A minibinder for a SpoU-type methyltransferase domain

The binder covered a surface where two helical stretches and their neighboring loops formed a largely hydrophobic patch with charged residues alongside. The target was the tRNA/rRNA methyltransferase SpoU type domain-containing protein from Candidatus Uhrbacteria. Nothing was assayed; all structures and effects on binding were computed.

Target sequence: MIVIAHNIRSLHNVGAIFRSCDAFGVERLYLTGFTGTPPRLEIAKTALGSEDRVVWEKPTNVFEAIGAVRRDGYTVVALENGVGARAIGSIGGKVALILGNEVDGIESSVLSSCDETVEIPMPGQKRSLNVSVATGIALFVLSQKTP

Starting binder, 76 residues: QSFFSEEEVRRAKGRFRGPRLELRPGRRPGTIRVELRLNDLRQTAEVREEEFEDFLARLLERLIDFVERARRLARQ

A model of the two together, with the target as the first chain:
Amino acid sequence: MIVIAHNIRSLHNVGAIFRSCDAFGVERLYLTGFTGTPPRLEIAKTALGSEDRVVWEKPTNVFEAIGAVRRDGYTVVALENGVGARAIGSIGGKVALILGNEVDGIESSVLSSCDETVEIPMPGQKRSLNVSVATGIALFVLSQKTP
Amino acid sequence: QSFFSEEEVRRAKGRFRGPRLELRPGRRPGTIRVELRLNDLRQTAEVREEEFEDFLARLLERLIDFVERARRLARQ
């Protein structure tokens, strides 16, 4: 599994994403756009050392990260609620998961570059989960499908 | 009560082929049924939608803790 964290605003969310990546066996974390990077105190507070164990990099832009993972045979999957989104449990194999901004989600130019869109199933009205929580649950579900 | 006891973690021996998570509509309106399985163990909860985000945050913390504990036991 690979994660592309695109335009994450909160450094606390970045740190929580690092911890989930470490726990669930993410091979590489791309920090794209204005997403902050280690070392930062706010990242360390939630990453709890995982920022030193997870392989990560900050490419020039998100499309470089997308290109790289495709060359390595990954399916590029957006984690976002919406029309046409599949349930997270319906996806498996070599997945590169793209996360978006806490407020704005993933912009259309990036979504147009994705192969699939998945969501955490929610009853009733669609509601935004915190991106770090949604990511952790998604990575856990995906890790069950890629030993 | 924890989803998985220390004994259940030892039985997993650090393999991440551990718990499976399924989310389905609950039996009551406005609820979600959460099912967590570890090998032959099954734990279920029915959660009101207004409590679901907090429930998932807590569940995630426990899943991370499970994986980290399982890794420590496997290293010996």
């Amino acid at each position: 599994m690979i994660v592309i964290a695109h335009n994450i605003r909160s450094l606390h969310n970045v740190g929580a994403i690092f911890r989930s990546c470490d726990a669930f066996g993410v091979e590489r974390l791309y920090l794209t756009g204005f997403t902050g990077t280690p070392p930062r105190l706010e990242i360390a507070k939630t990453a709890l050392g995982s920022e030193d164990r997870v392989v990560w990099e900050k490419p020039t832009n998100v499309f470089e990260a997308i290109g790289a993972v495709r060359r390595d045979g990954y399916t590029v999957v957006a984690l976002e609620n919406g029309v046409g989104a599949r349930a997270i449990g319906s996806i498996g194999g070599k997945v590169a998961l793209i996360l978006g901004n806490e407020v704005d989600g993933i912009e259309s130019s990036v979504l147009s570059s994705c192969d699939e869109t998945v969501e955490i199933p929610m009853p009733g009205q669609k509601r935004s989960l915190n991106v770090s929580v949604a990511t952790g649950i998604a990575l856990f579900v995906l890790s069950q499908k890629t030993p | 009560q924890s989803f998985f006891s220390e004994e259940e973690v030892r039985r997993a021996k650090g393999r991440f082929r551990g718990p499976r998570l399924e989310l389905r509509p609950g039996r009551r309106p406005g609820t979600i049924r959460v099912e967590l399985r570890l090998n032959d163990l099954r734990q279920t909860a029915e959660v009101r939608e207004e409590e679901f985000e907090d429930f998932l945050a807590r569940l995630l913390e426990r899943l991370i803790d499970f994986v980290e504990r399982a890794r420590r036991l496997a290293r010996q």

The binder began with its second helix against the patch, and its first two strands and a loop added contacts. Every swap below was in the binder, and each mutant was built on the running best, initially the starting design.

E49D with E53M was predicted to make the binder hold the target far worse. In helix 2, D49 gained a salt bridge to target R127. M53 still lay against target L129 but lost glutamate's hydrogen bond to the target N130 backbone, and the binder shifted. The new charge pair apparently could not compensate.

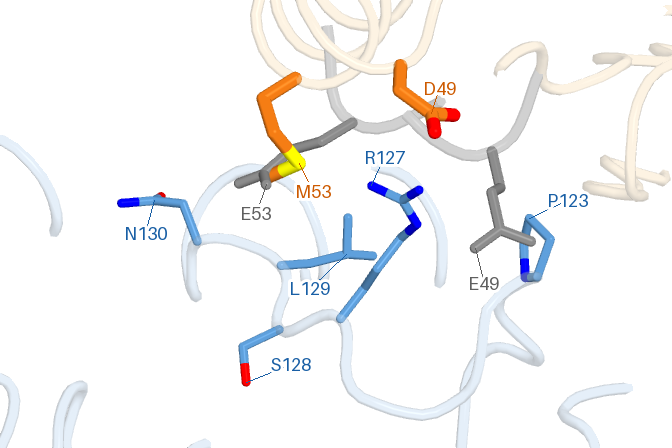
E53M and E49D near target R127, L129 and N130, with old side chains gray, new ones orange and target residues blue. Throughout, dashed lines are the polar contacts of just the one model drawn; only those that persist from model to model count as bonds in the text.

It seemed that L21P with L63M left predicted affinity far lower. Both leucines, in strand 1 and helix 2, had touched target F140, and the mutant could not be placed reliably. Proline lacks the backbone NH used in strand pairing, so it may have disturbed the sheet.

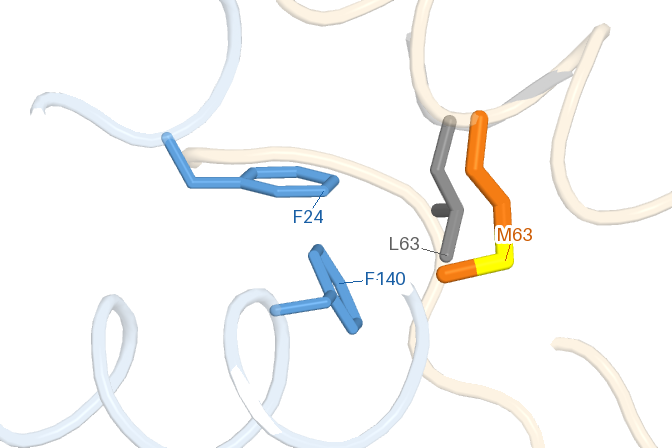
L63M beside target F24 and F140.

The model said E53L with R71Q greatly weakened the interface, and no dependable binding mode emerged. E53 had bonded to the target N130 backbone, while R71 had formed a salt bridge with target D22. The swaps plausibly loosened polar anchors at both ends of helix 2.

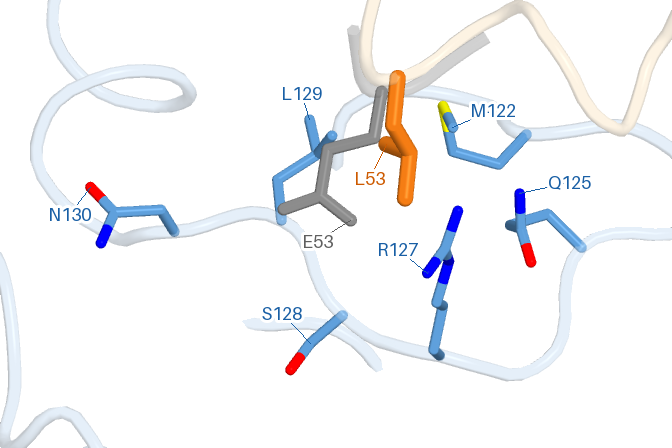
E53L beside target S128, L129 and N130.

R20W with E61S, compared with the running best, produced looser predicted binding. R20 in strand 1 had only grazed target Q144, and tryptophan found no lasting partner. Serine gave up the salt bridge from helix 2 to target R19, a possible source of the loss.

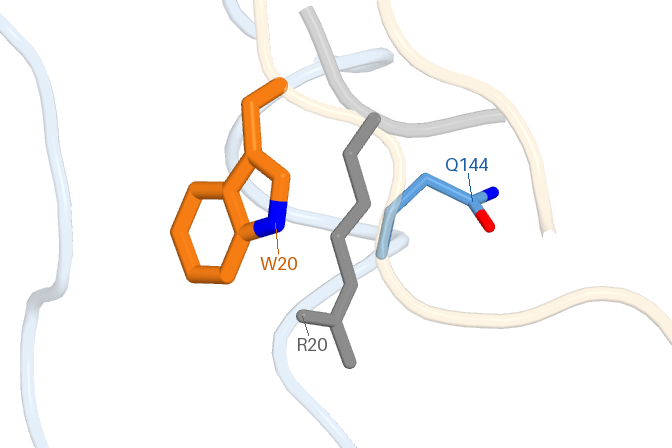
R20W near target Q144.

When L60Q and I64V were introduced into helix 2, modelled binding was essentially unchanged. Q60 lost leucine's contact with target F24 but stayed against V133 and G136 and hydrogen-bonded to S20, which perhaps offset placing an amide among nonpolar groups. The smaller V64 kept target R19 but no longer reached A23 or F24. Neither swap was kept.

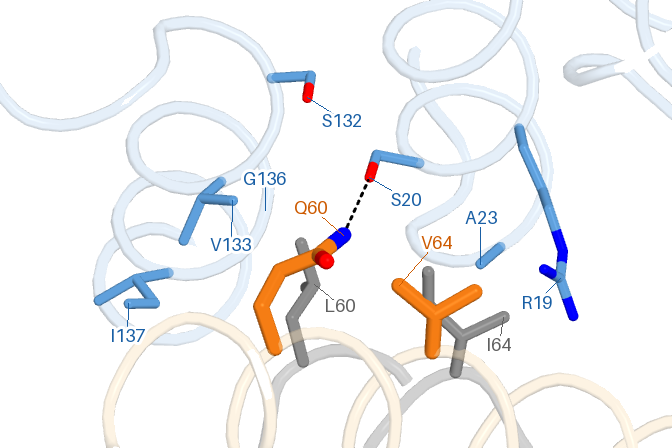
L60Q and I64V among target R19, S20, V133 and G136.

L21F with E53Q was predicted to make the binder hold the target better. F21 retained leucine's contacts with target I137 and F140 and also reached I120, suggesting that the ring filled the hydrophobic surface more fully. Q53 stayed against target L129 and bonded to the backbone of S128 instead of N130. Either swap could have helped, and both entered the running best.

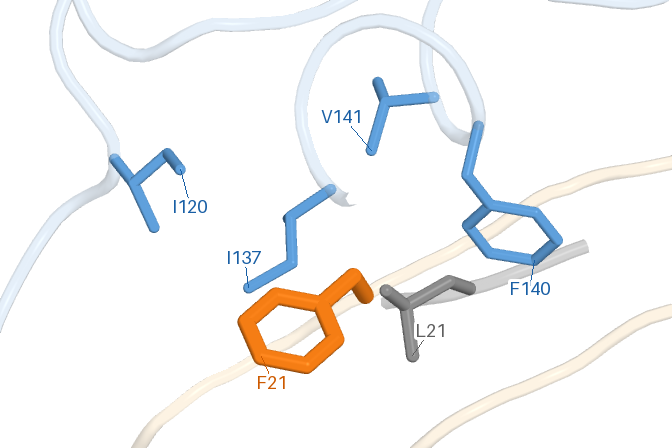
L21F beside target I120, I137 and F140.

F21Q with E49L appeared to leave computed affinity much lower, with no trustworthy placement of the binder. E49 had merely brushed target R127, so the likelier cause was putting a polar amide where the ring had covered target I120, I137 and F140.

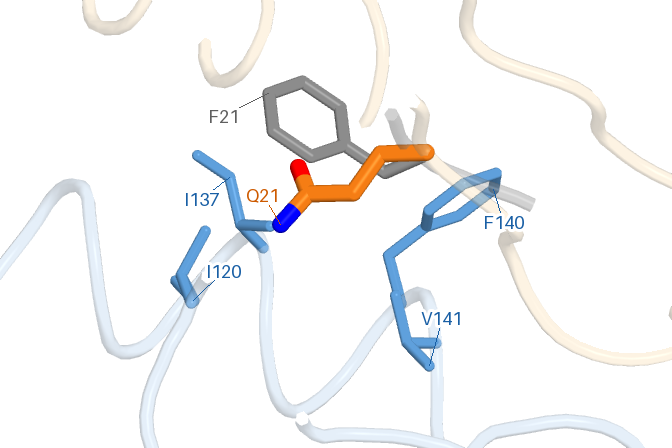
F21Q, laid onto the earlier design's pose, beside target I120, I137 and F140.

According to the model, A57K with E68R left the interface about as strong as before. Position 57 in helix 2 only skimmed target V133 with either side chain. R68 replaced a salt bridge to target R19 with like charges near target R19 and R53, and the contacts did not explain why this was tolerated. The running best stayed as it was.

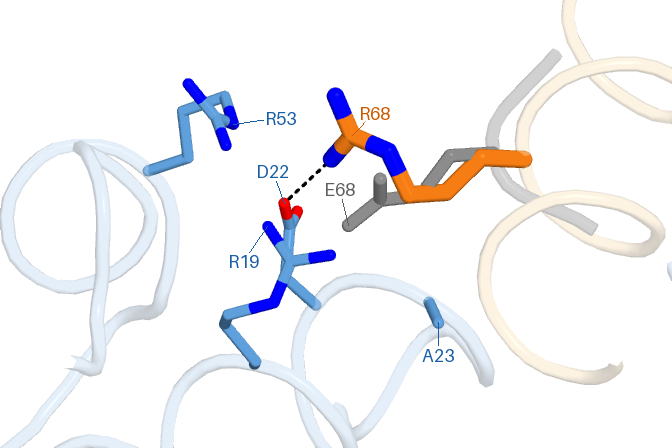
E68R near target R19, D22, A23 and R53.

L23V with E49A produced predicted binding equivalent to the running best. In strand 1, V23 kept target P123 and traded M122 for P121, while A49 made a backbone hydrogen bond to target Q125. This target loop seemed to accept smaller side chains through rearranged contacts, but the swaps were not carried forward.

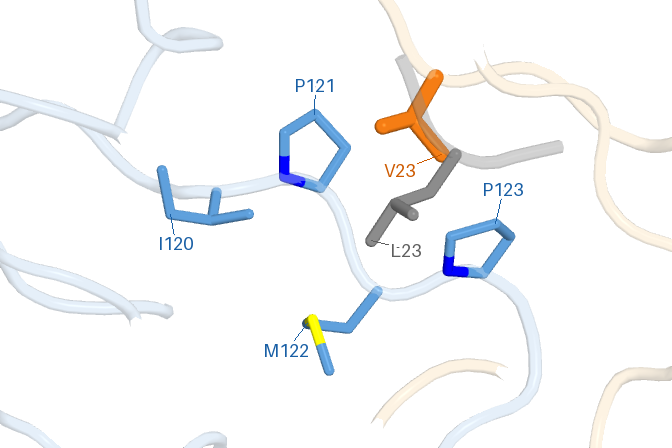
L23V beside target P121, M122 and P123.

When F21R and P25N were introduced into strand 1, predicted binding was severely weakened and no convincing complex formed. The binder gave up the proline that had rested on target P123, and a charge replaced the ring facing target I120, I137 and F140. Both were probably poor matches for nonpolar partners.

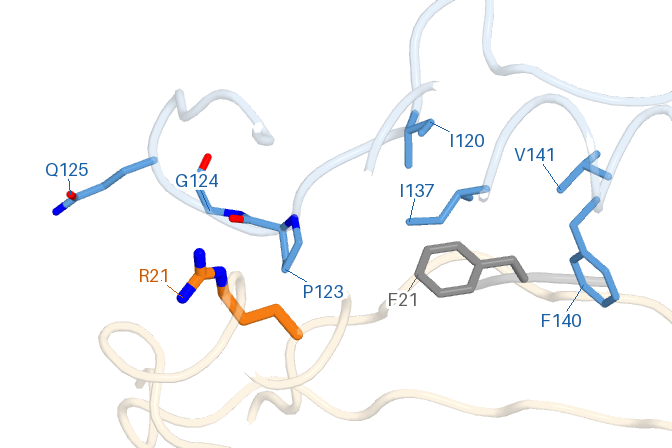
F21R, laid onto the earlier design's pose, near target I120, I137 and F140.

R48P with F52L made the binder hold the target better in the model. Position 48 in strand 3 had no lasting target contact before or after, and L52 in helix 2 touched target M122 less than phenylalanine had. Binder Q53, however, gained a hydrogen bond to the target N130 backbone, so the pair may have reseated the start of the helix. Both swaps joined the running best.

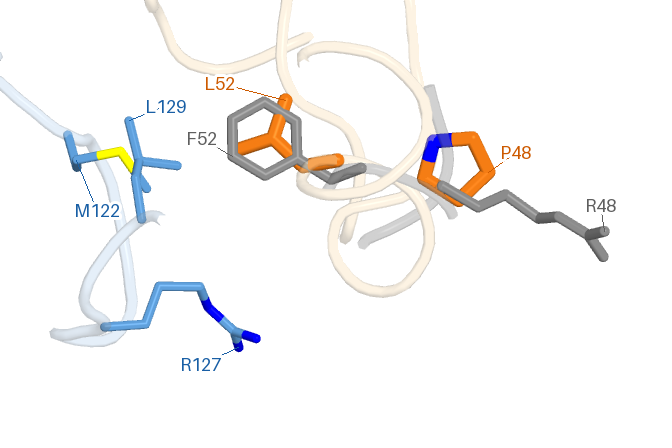
F52L and R48P with target M122, R127 and L129.

It seemed that P19R with L38V left predicted affinity lower. The loop proline had lain against target F140, V141 and Q144; arginine added hydrogen bonds, including one to target S143, but lost V141. V38 in strand 2 still touched target F140. Proline's rigidity or leucine's reach may have been worth more than the new bonds.

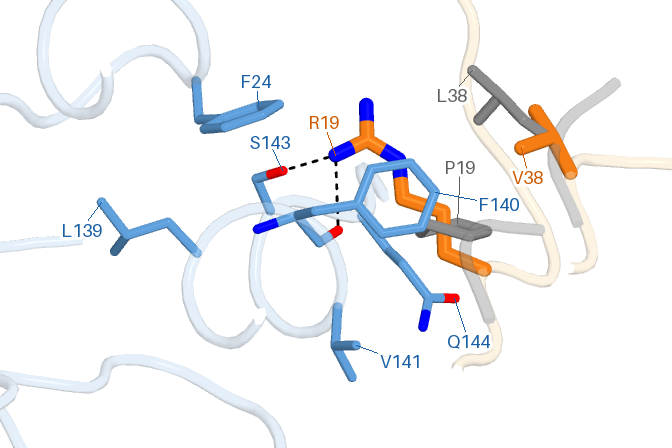
P19R and L38V near target F140, V141, S143 and Q144.

The model said L23F with L63F weakened the interface sharply. F23 spread from target M122 onto I120, P123 and I137, but binder F21 lost its contact with target I120, suggesting that the rings competed for room. F63 kept neither of leucine's contacts with target F24 and F140.

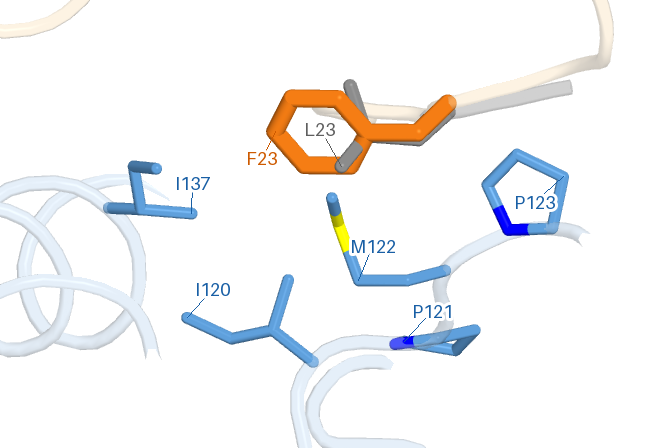
L23F among target I120, M122, P123 and I137.

F16L with P19V, set against the running best, produced looser modelled binding. The backbone hydrogen bond at binder position 16 moved from target Q144 to K145, while V19 kept all of proline's partners. The contacts offered little explanation, though the binder loop may have become more flexible.

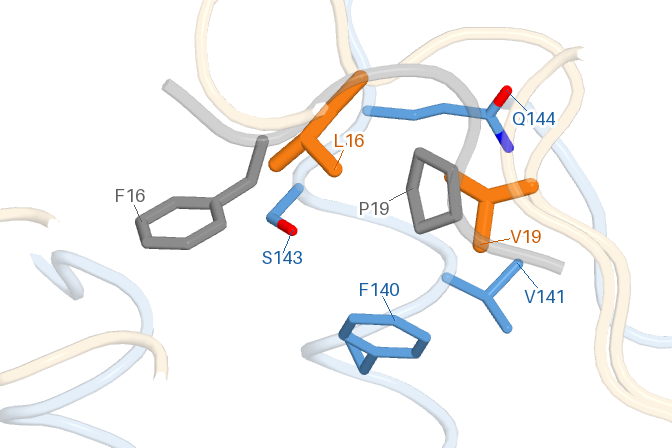
P19V and F16L near target F140, V141 and Q144.

When F16T and R37Y were introduced, computed binding was greatly weakened. T16 kept the backbone bond to target Q144 and added further contact with it, while Y37 in strand 2 lost arginine's glancing touch on target F140. Binder L36, L60 and L63 lost contact with target F140, V133 and F24, respectively, which may have outweighed the gain in the loop.

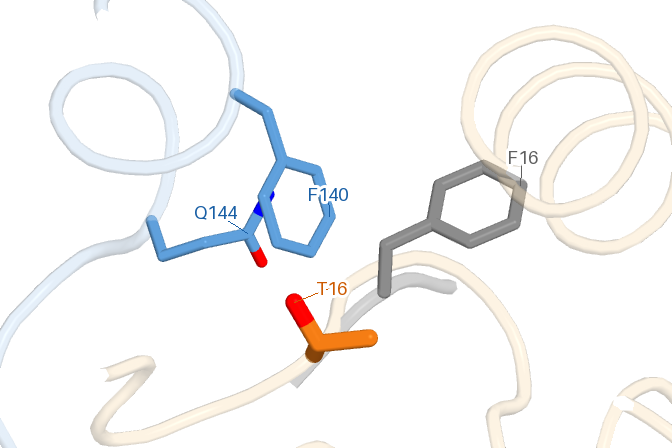
F16T near target F140 and Q144.

Q53Y with L60F was predicted to make the binder hold the target far worse. Y53 lay along target M122, S128 and L129 without glutamine's bonds to the target backbone. F60 lost target V133 and extended toward I137 and F140. Lost hydrogen bonds and crowding beneath helix 2 were both plausible causes.

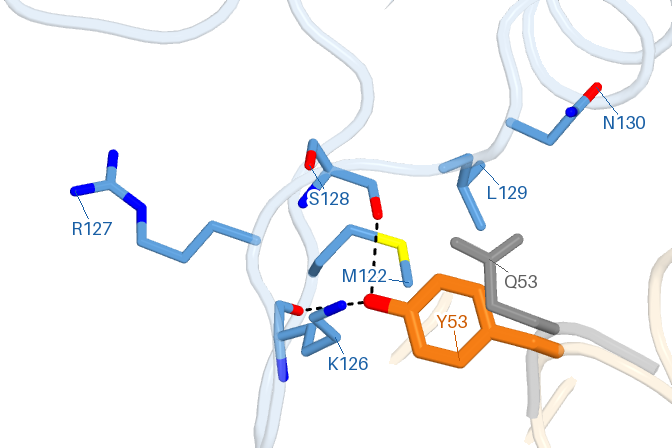
Q53Y beside target M122, S128, L129 and N130.

R37E with L60R appeared to leave expected affinity far lower. E37 made no lasting target contact. R60 hydrogen-bonded to target S132 but lost V133, and binder L38 and L63 came away from target F140 and F24, respectively. Since glutamine had been tolerated at position 60, arginine's length or charge was a likelier problem than polarity alone.

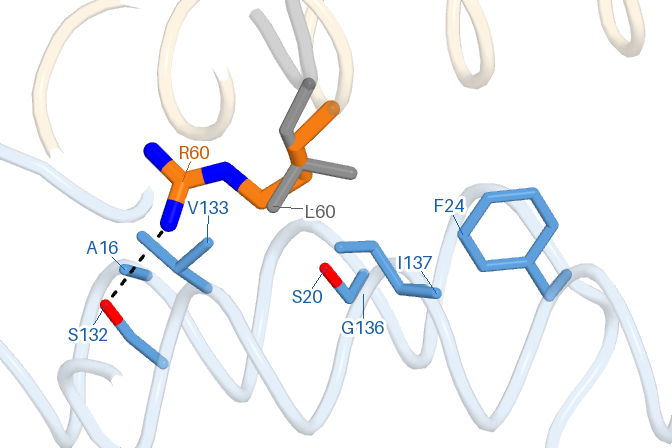
L60R among target S20, S132, V133 and G136.

The best design overall carried L21F, R48P, F52L and E53Q. It was predicted to bind far better than the start, and its interface was modelled with confidence.

Final binder: QSFFSEEEVRRAKGRFRGPRFELRPGRRPGTIRVELRLNDLRQTAEVPEEELQDFLARLLERLIDFVERARRLARQ

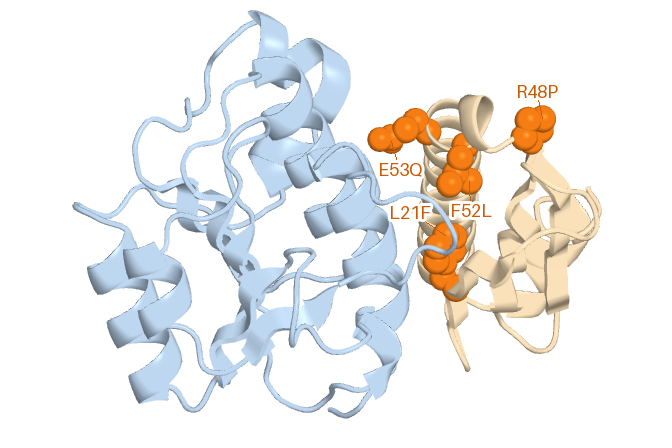
The final complex, with the target pale blue, the binder pale orange and side chains that differ from the start as orange spheres.

The predictions favored a hydrophobic center flanked by polar anchors, although paired swaps left each single-position preference an inference. Binder position 21 suited a large hydrophobic residue, best phenylalanine, against target I120, I137 and F140. Helix 2 suited a medium-sized, uncharged residue at 60 against target V133 and G136, leucine at 63 against target F24 and F140, and isoleucine or valine at 64. At the ends of that helix, the favored design used Q53 to bond to the target backbone at S128 and N130, and R71 to pair with target D22. It combined P48 with L52 and retained the binder's F16 and P19 near target Q144.

The predictions disfavored mutants with proline or polar residues at binder position 21, hydrophobic or aromatic residues at 53, phenylalanine at 23, 60 or 63, arginine at 60, or replacements for F16, P19 or R37. They also argued against adding contacts at one position at the cost of hydrophobic packing elsewhere.